# Shaping a helical minibinder against a rubredoxin-like protein

The starting design was a three-helix minibinder of 63 residues, modelled against a bacterial rubredoxin-like domain-containing protein.

Target sequence: MAFYRCLICGEIYMGSKGPTNCPFCGAGDKYLISAEKWADENITMGELSDISRKNLKKALQLEVNNAPFYRNAMMNTKNIELQGIFKYLSKVEAEHASTLKKILRCEPPAPESGKEAAFSDDIENLKAAHKREKEAVAFYRQAAKEATEERVRKVFTALSEIESDHVALEADGLK

Starting binder: QLNKILEEFKDPRDLRIGRELVRQIERIFRDGDLNDPDDQRELRRLLRQFFDLYSEVKRRQAQ

Helix 3 supplied most of the interface. Its L47 and F51 lay on the target's strand residues F3 and I12, with F51 also reaching target A35. Binder R44 and R48 formed salt bridges with target E11, and binder D52 formed one with target R5. Farther along, binder Y54, S55 and K58 met the target around E36 and W38. From the other helices, L2 touched target F3 and F29 touched target M14.

All structures and effects described here came from computed models and their interface scores, with no experiment behind them.

## Helix 3 and the neighbouring helices

Round 1 tried F29L/R48W, and the predicted effect was negative. Binder F29 had rested on target M14, while R48 had paired with target E11 and hydrogen-bonded to the backbone of target G10. The variant could not be placed reliably, so its contacts were unknown and neither swap could be singled out.

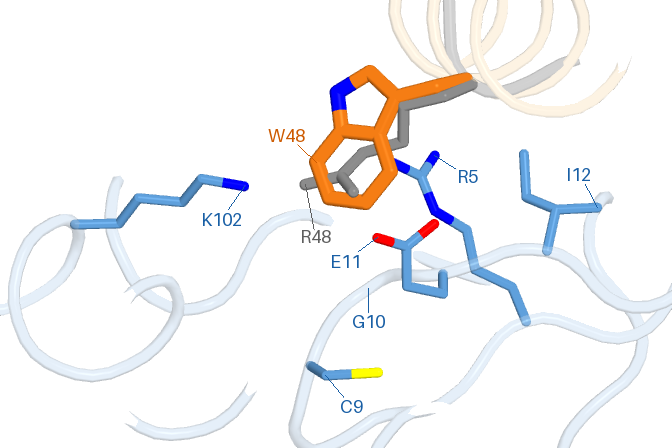
R48W near target R5, G10, E11 and I12, with the old side chain in gray, the new one in orange and target residues in blue. Each close-up shows one of several predicted models, with close polar atoms joined by dashes; the text follows the consensus of the predictions, so the two can differ.

With S55A in round 2, the modelled interface improved. Alanine lay against target W38 as serine had, and binder I5 gained contact with target E36. A methyl group probably suited the tryptophan's surface better than a hydroxyl did, and alanine also favors a helix. This variant became the current lead.

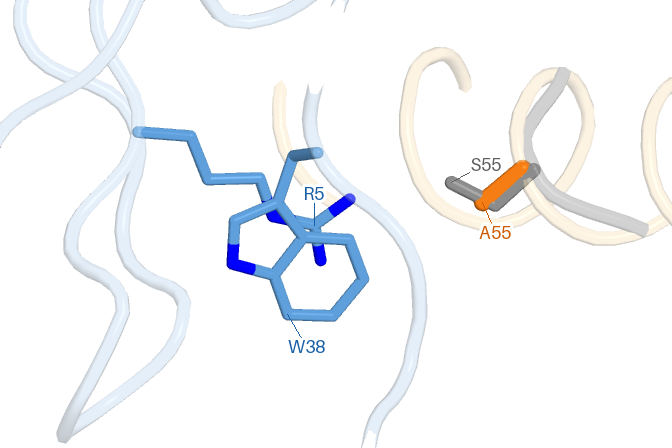
S55A beside target R5 and W38.

Round 3, Q1K/E56R, scored below the current lead. Binder Q1 had touched target F3 and hydrogen-bonded to target E36, but lysine held no lasting contact, despite a charge that might have suited glutamate. Binder position 56 went from grazing target I43 to no stable contact. Losing the glutamine's interactions was a plausible cause, though the swaps were not separated.

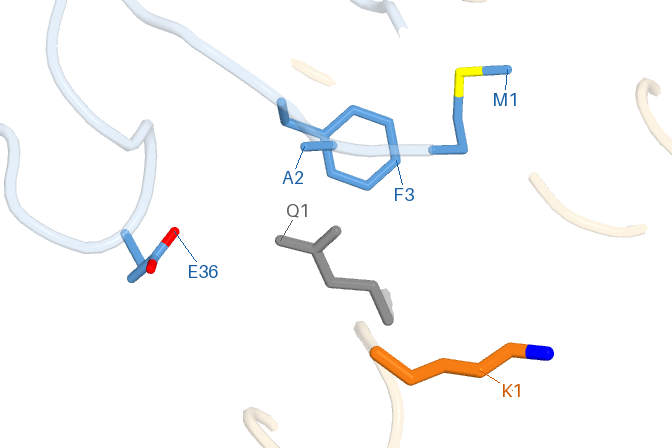
Q1K with target M1, A2, F3 and E36.

## The hydrophobic centre and its margins

L47A/A55S left the score essentially level in round 4, and the current lead stayed. Alanine at binder position 47 still reached target F3 and I12, while the restored serine only brushed target W38, A39 and D40. Binder F29 gained contacts with target M1 and F3, and binder L43 with target M14. This repacking may have offset the smaller side chain and the return to serine.

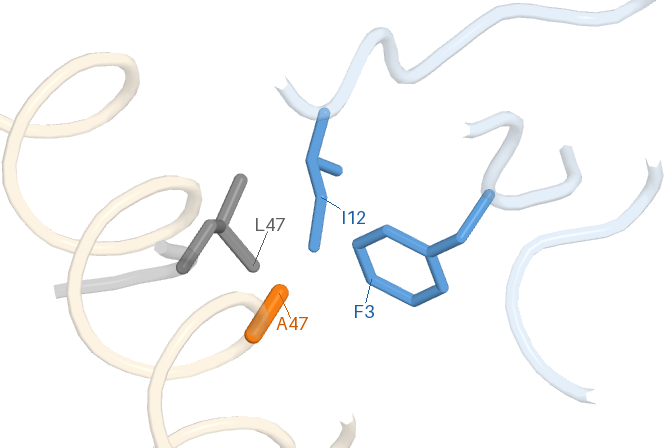
L47A next to target F3 and I12.

In round 5, F29L/L47Y made the modelled interface deteriorate sharply. Binder position 29 lost its hold on target M14, and tyrosine at 47 touched target F3 and M14 but no longer I12. Either the shortened reach from helix 2 or a bulky ring in the centre could have been responsible.

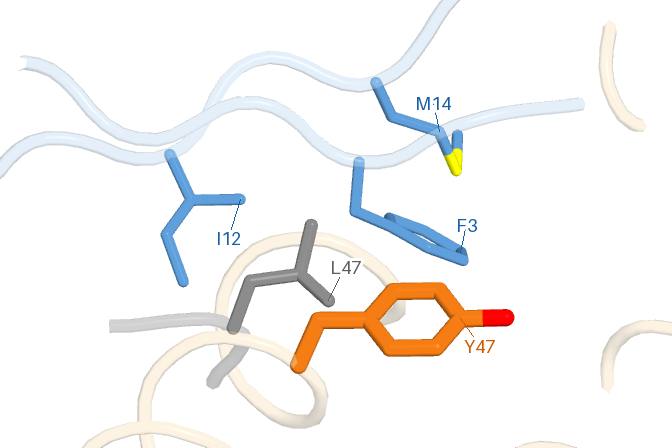
L47Y among target F3, I12 and M14.

The single swap F51V, in round 6, was far inferior by the score. Binder F51 had spanned target F3, I12 and A35, with a backbone hydrogen bond to target R5. With valine, no trustworthy binding pose emerged. A short, branched side chain probably could not cover the surface that the ring had filled.

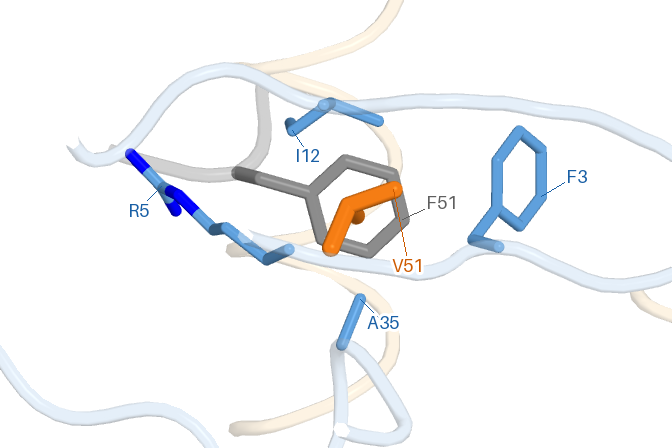
F51V with target F3, R5, I12 and A35.

Round 7 tested Q1I, which scored below the current lead. Isoleucine kept the contact with target F3 but could not hydrogen-bond to target E36, and binder K58 lost a hydrogen bond to the backbone of target W38. Lysine had also lacked the E36 bond, suggesting that glutamine's amide was useful at the binder's tip.

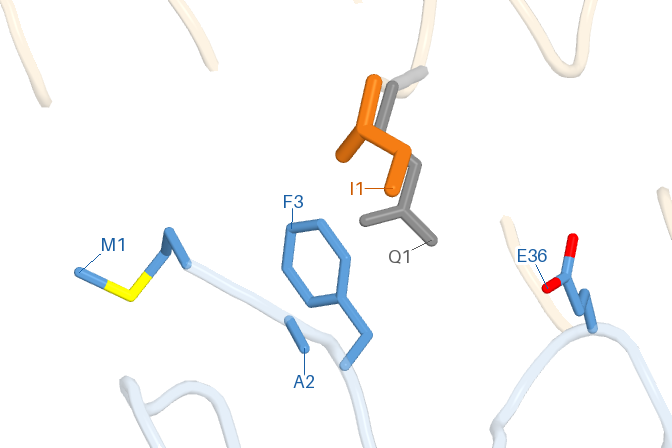
Q1I near target M1, A2, F3 and E36.

For R48N/A55R in round 8, the predicted effect was strongly negative. Asparagine lacked the charge and length that binder R48 had offered target E11, while arginine put a long, charged chain where binder A55 had met target W38. The pose was too uncertain to show which mattered more.

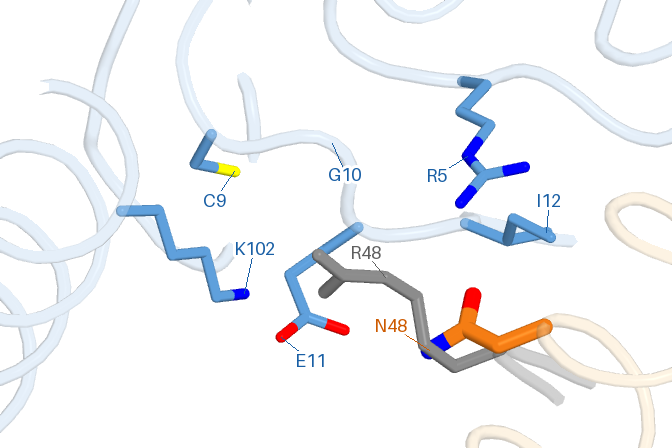
R48N facing target R5, G10, E11 and I12.

L43A proved superior by the score in round 9. Leucine had only grazed target M14, yet the smaller alanine packed against it. Binder F29 also gained target F3, L47 gained target M14, and F51 gained target E36. Trimming the side chain seemingly let the helices settle more snugly, although binder R44 lost a salt bridge to target E95 and I5 slipped off target E36. The current lead now carried L43A/S55A.

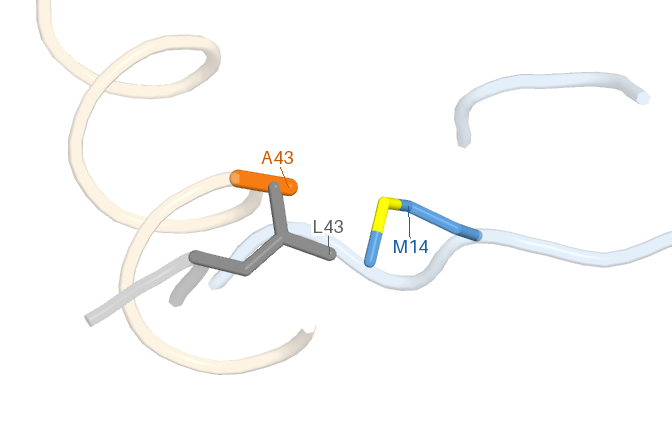
L43A beside target M14.

## The C-terminal stretch of helix 3

Round 10 introduced A55D, and the modelled interface deteriorated badly. The binder residue left target W38 for A39 and hydrogen-bonded to the backbone of target D40. That bond evidently did not compensate, perhaps because a carboxylate was a poor fit between an aromatic ring and another acid.

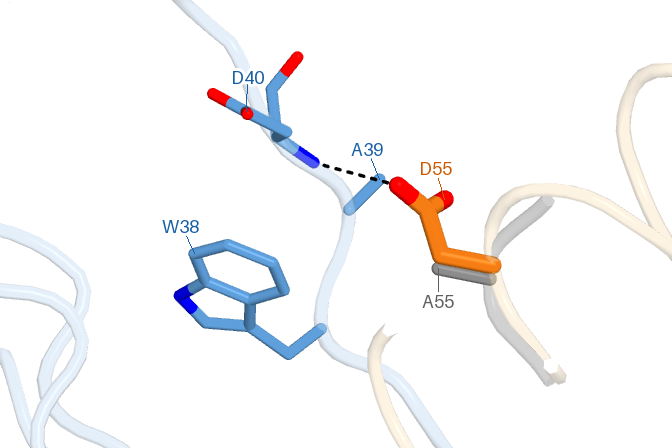
A55D with target W38, A39 and D40.

Y54A/K58R scored far below the current lead in round 11. Arginine preserved binder K58's hydrogen bond to the backbone of target E36, but alanine lost the packing of binder Y54 on that residue. Binder A55 also came away from target W38. The missing ring looked the likelier cause, though the pair could not establish it.

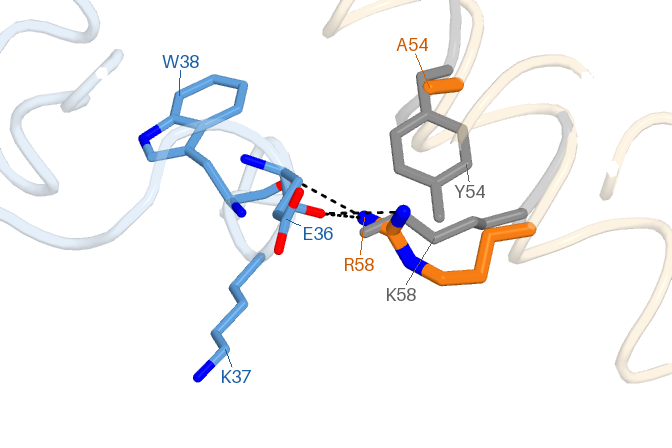
K58R and Y54A near target E36, K37 and W38.

In round 12, Q61N had an essentially neutral predicted effect and was not kept. Neither amide made a lasting contact with the target, consistent with this binder position lying beyond the interface.

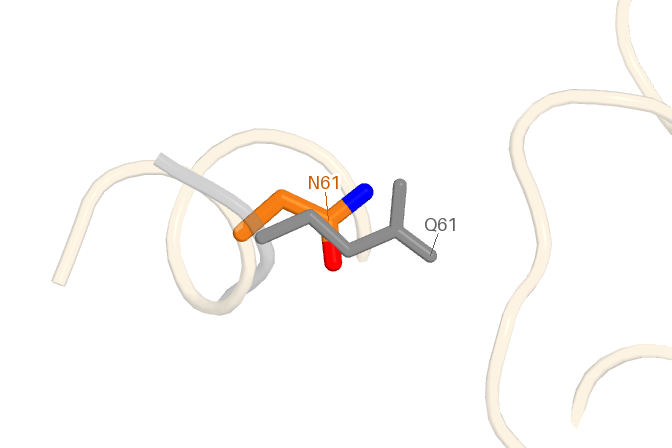
Q61N, with no target residue close enough to be drawn.

## Charged and aromatic positions along helix 3

R48W, alone this time, was much inferior by the score in round 13. Tryptophan packed against target I12 but gave up the salt bridge to target E11. Together with the earlier pairs that removed binder R48, this suggested that the site called for a long, positive side chain, which added hydrophobic bulk could not replace.

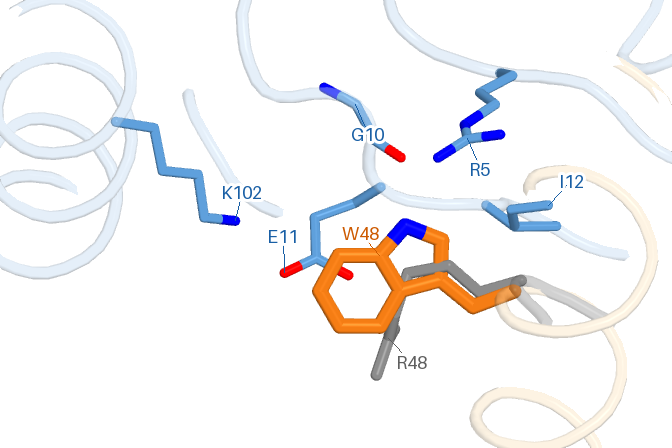
R48W with target R5, G10, E11 and I12.

Round 14 brought F51I, with a strongly negative predicted effect. In the current lead, binder F51 covered target F3, A35 and E36, whereas the isoleucine variant had no dependable pose. As with valine, hydrophobicity alone appeared insufficient. The ring's breadth probably mattered, and both replacements were also less favorable in a helix.

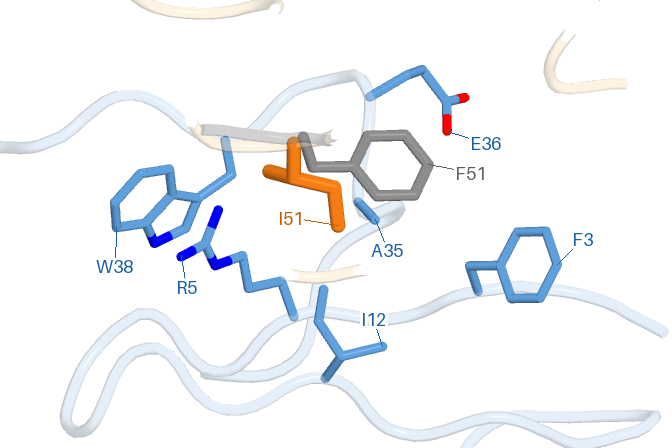
F51I, laid onto the earlier design's pose, among target F3, I12, A35 and E36.

The modelled interface deteriorated greatly with Q40D/K58D in round 15. Binder position 40 skimmed target M14 before and after. Aspartate at binder position 58 lost the hydrogen bond to the backbone of target E36, and binder A55 lost target W38. An acid near E36 may have been repelled, though a contribution from Q40D could not be excluded.

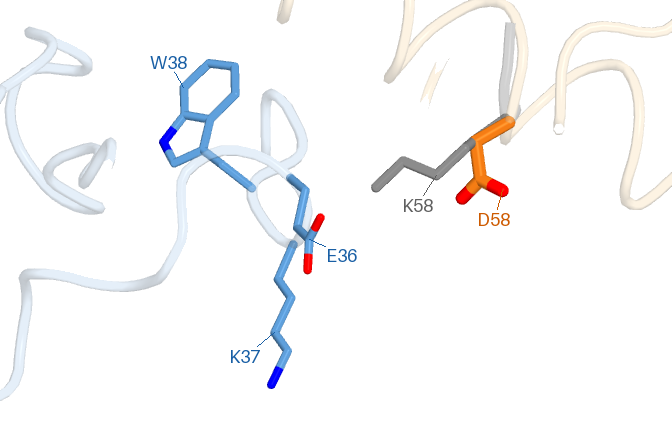
K58D near target E36, K37 and W38.

Round 16, L47F/K58D, also scored far below the current lead. Binder L47 had fitted against target F3, I12 and M14, and K58 had bonded to the backbone of target E36. The variant could not be positioned with confidence. Crowding by the ring and repulsion of the acid were both possible.

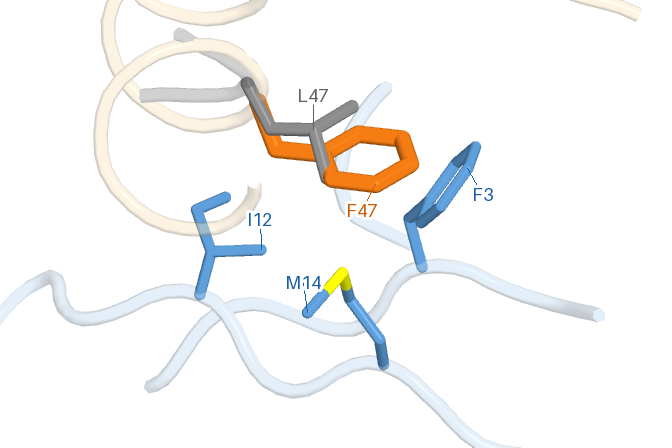
L47F, laid onto the earlier design's pose, with target F3, I12 and M14.

## Around target E36

With I5L/Q40N in round 17, the predicted effect was positive. Binder I5 had only brushed target E36, whereas leucine packed against it, perhaps because its more distant branch better reached the glutamate's aliphatic stem. Binder position 40 remained marginal at target M14, and K58 lost its bond to the backbone of target E36. Neither swap was tested alone, and both entered the current lead.

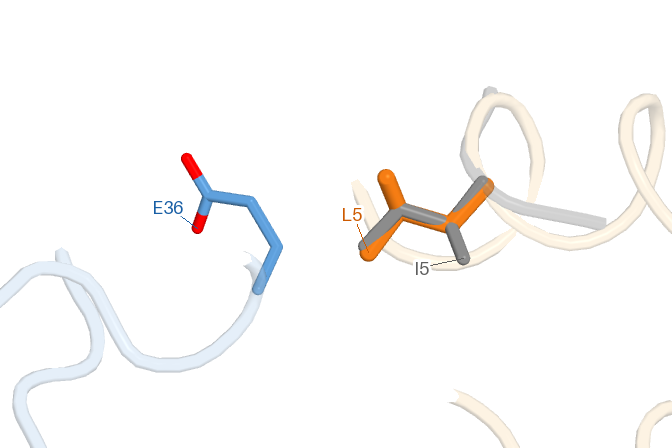
I5L beside target E36.

L5M/D52R was far inferior by the score in round 18. Methionine made only glancing contact with target E36, and binder Y54 lost that residue too. Arginine at binder position 52 removed the salt bridge to target R5 and put a like charge in its place, a plausible additional cost. New packing of binder R44 on target I12, and of R48 on target R5 and I12, did not rescue the pair.

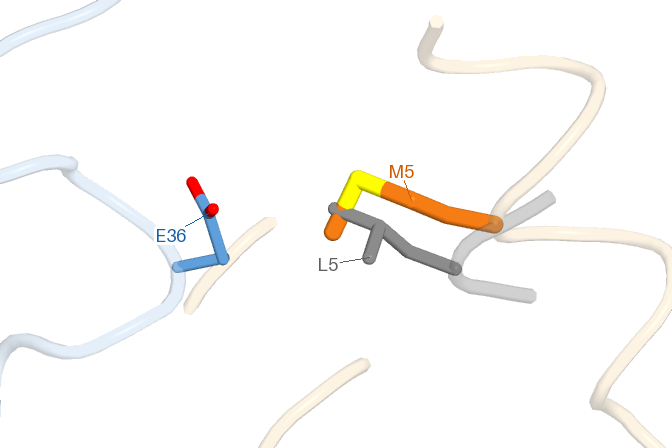
L5M next to target E36.

In round 19, Y54S scored below the current lead. Serine lost the tyrosine's contact with target E36, although binder R44 gained target I12 and R48 gained target R5. Keeping a hydroxyl was not enough, suggesting that the ring supplied the useful surface.

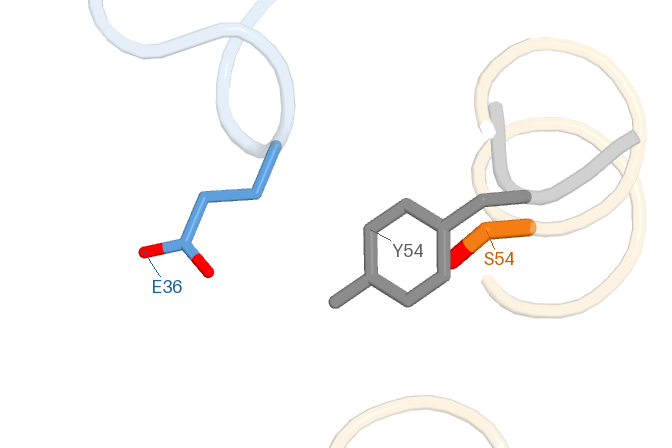
Y54S with target E36.

## What the target asks of a binder

The best design came from round 17 and carried I5L/Q40N/L43A/S55A. It scored far above the start, and its interface was predicted with confidence.

Final binder: QLNKLLEEFKDPRDLRIGRELVRQIERIFRDGDLNDPDDNREARRLLRQFFDLYAEVKRRQAQ

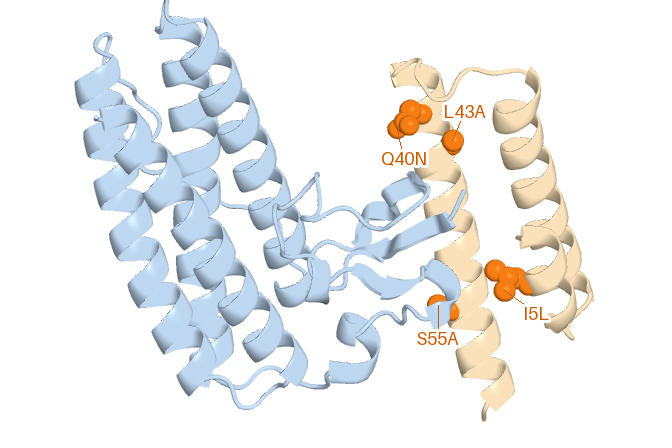
The whole final complex, with the target in pale blue, the binder in pale orange and side chains that differ from the start as orange spheres.

The predictions favored a close-fitting hydrophobic centre over target F3, I12, M14 and A35. Binder F51 was its clearest requirement, supported by L2, F29, L47 and a small alanine at 43. Around it, they favored complementary charges, with binder R44 and R48 facing target E11 and binder D52 facing target R5. Target E36 was best met by packing from binder L5 and Y54. Alanine was preferred at binder position 55 and glutamine at 1, although neither held a steady contact in the final model.

The predictions argued against valine or isoleucine at binder position 51, tryptophan at 48, aspartate at 55 and small residues at 54. Aromatic rings at 47, leucine at 29, arginine at 52 and aspartate at 58 also looked best avoided, though that evidence came only from paired swaps.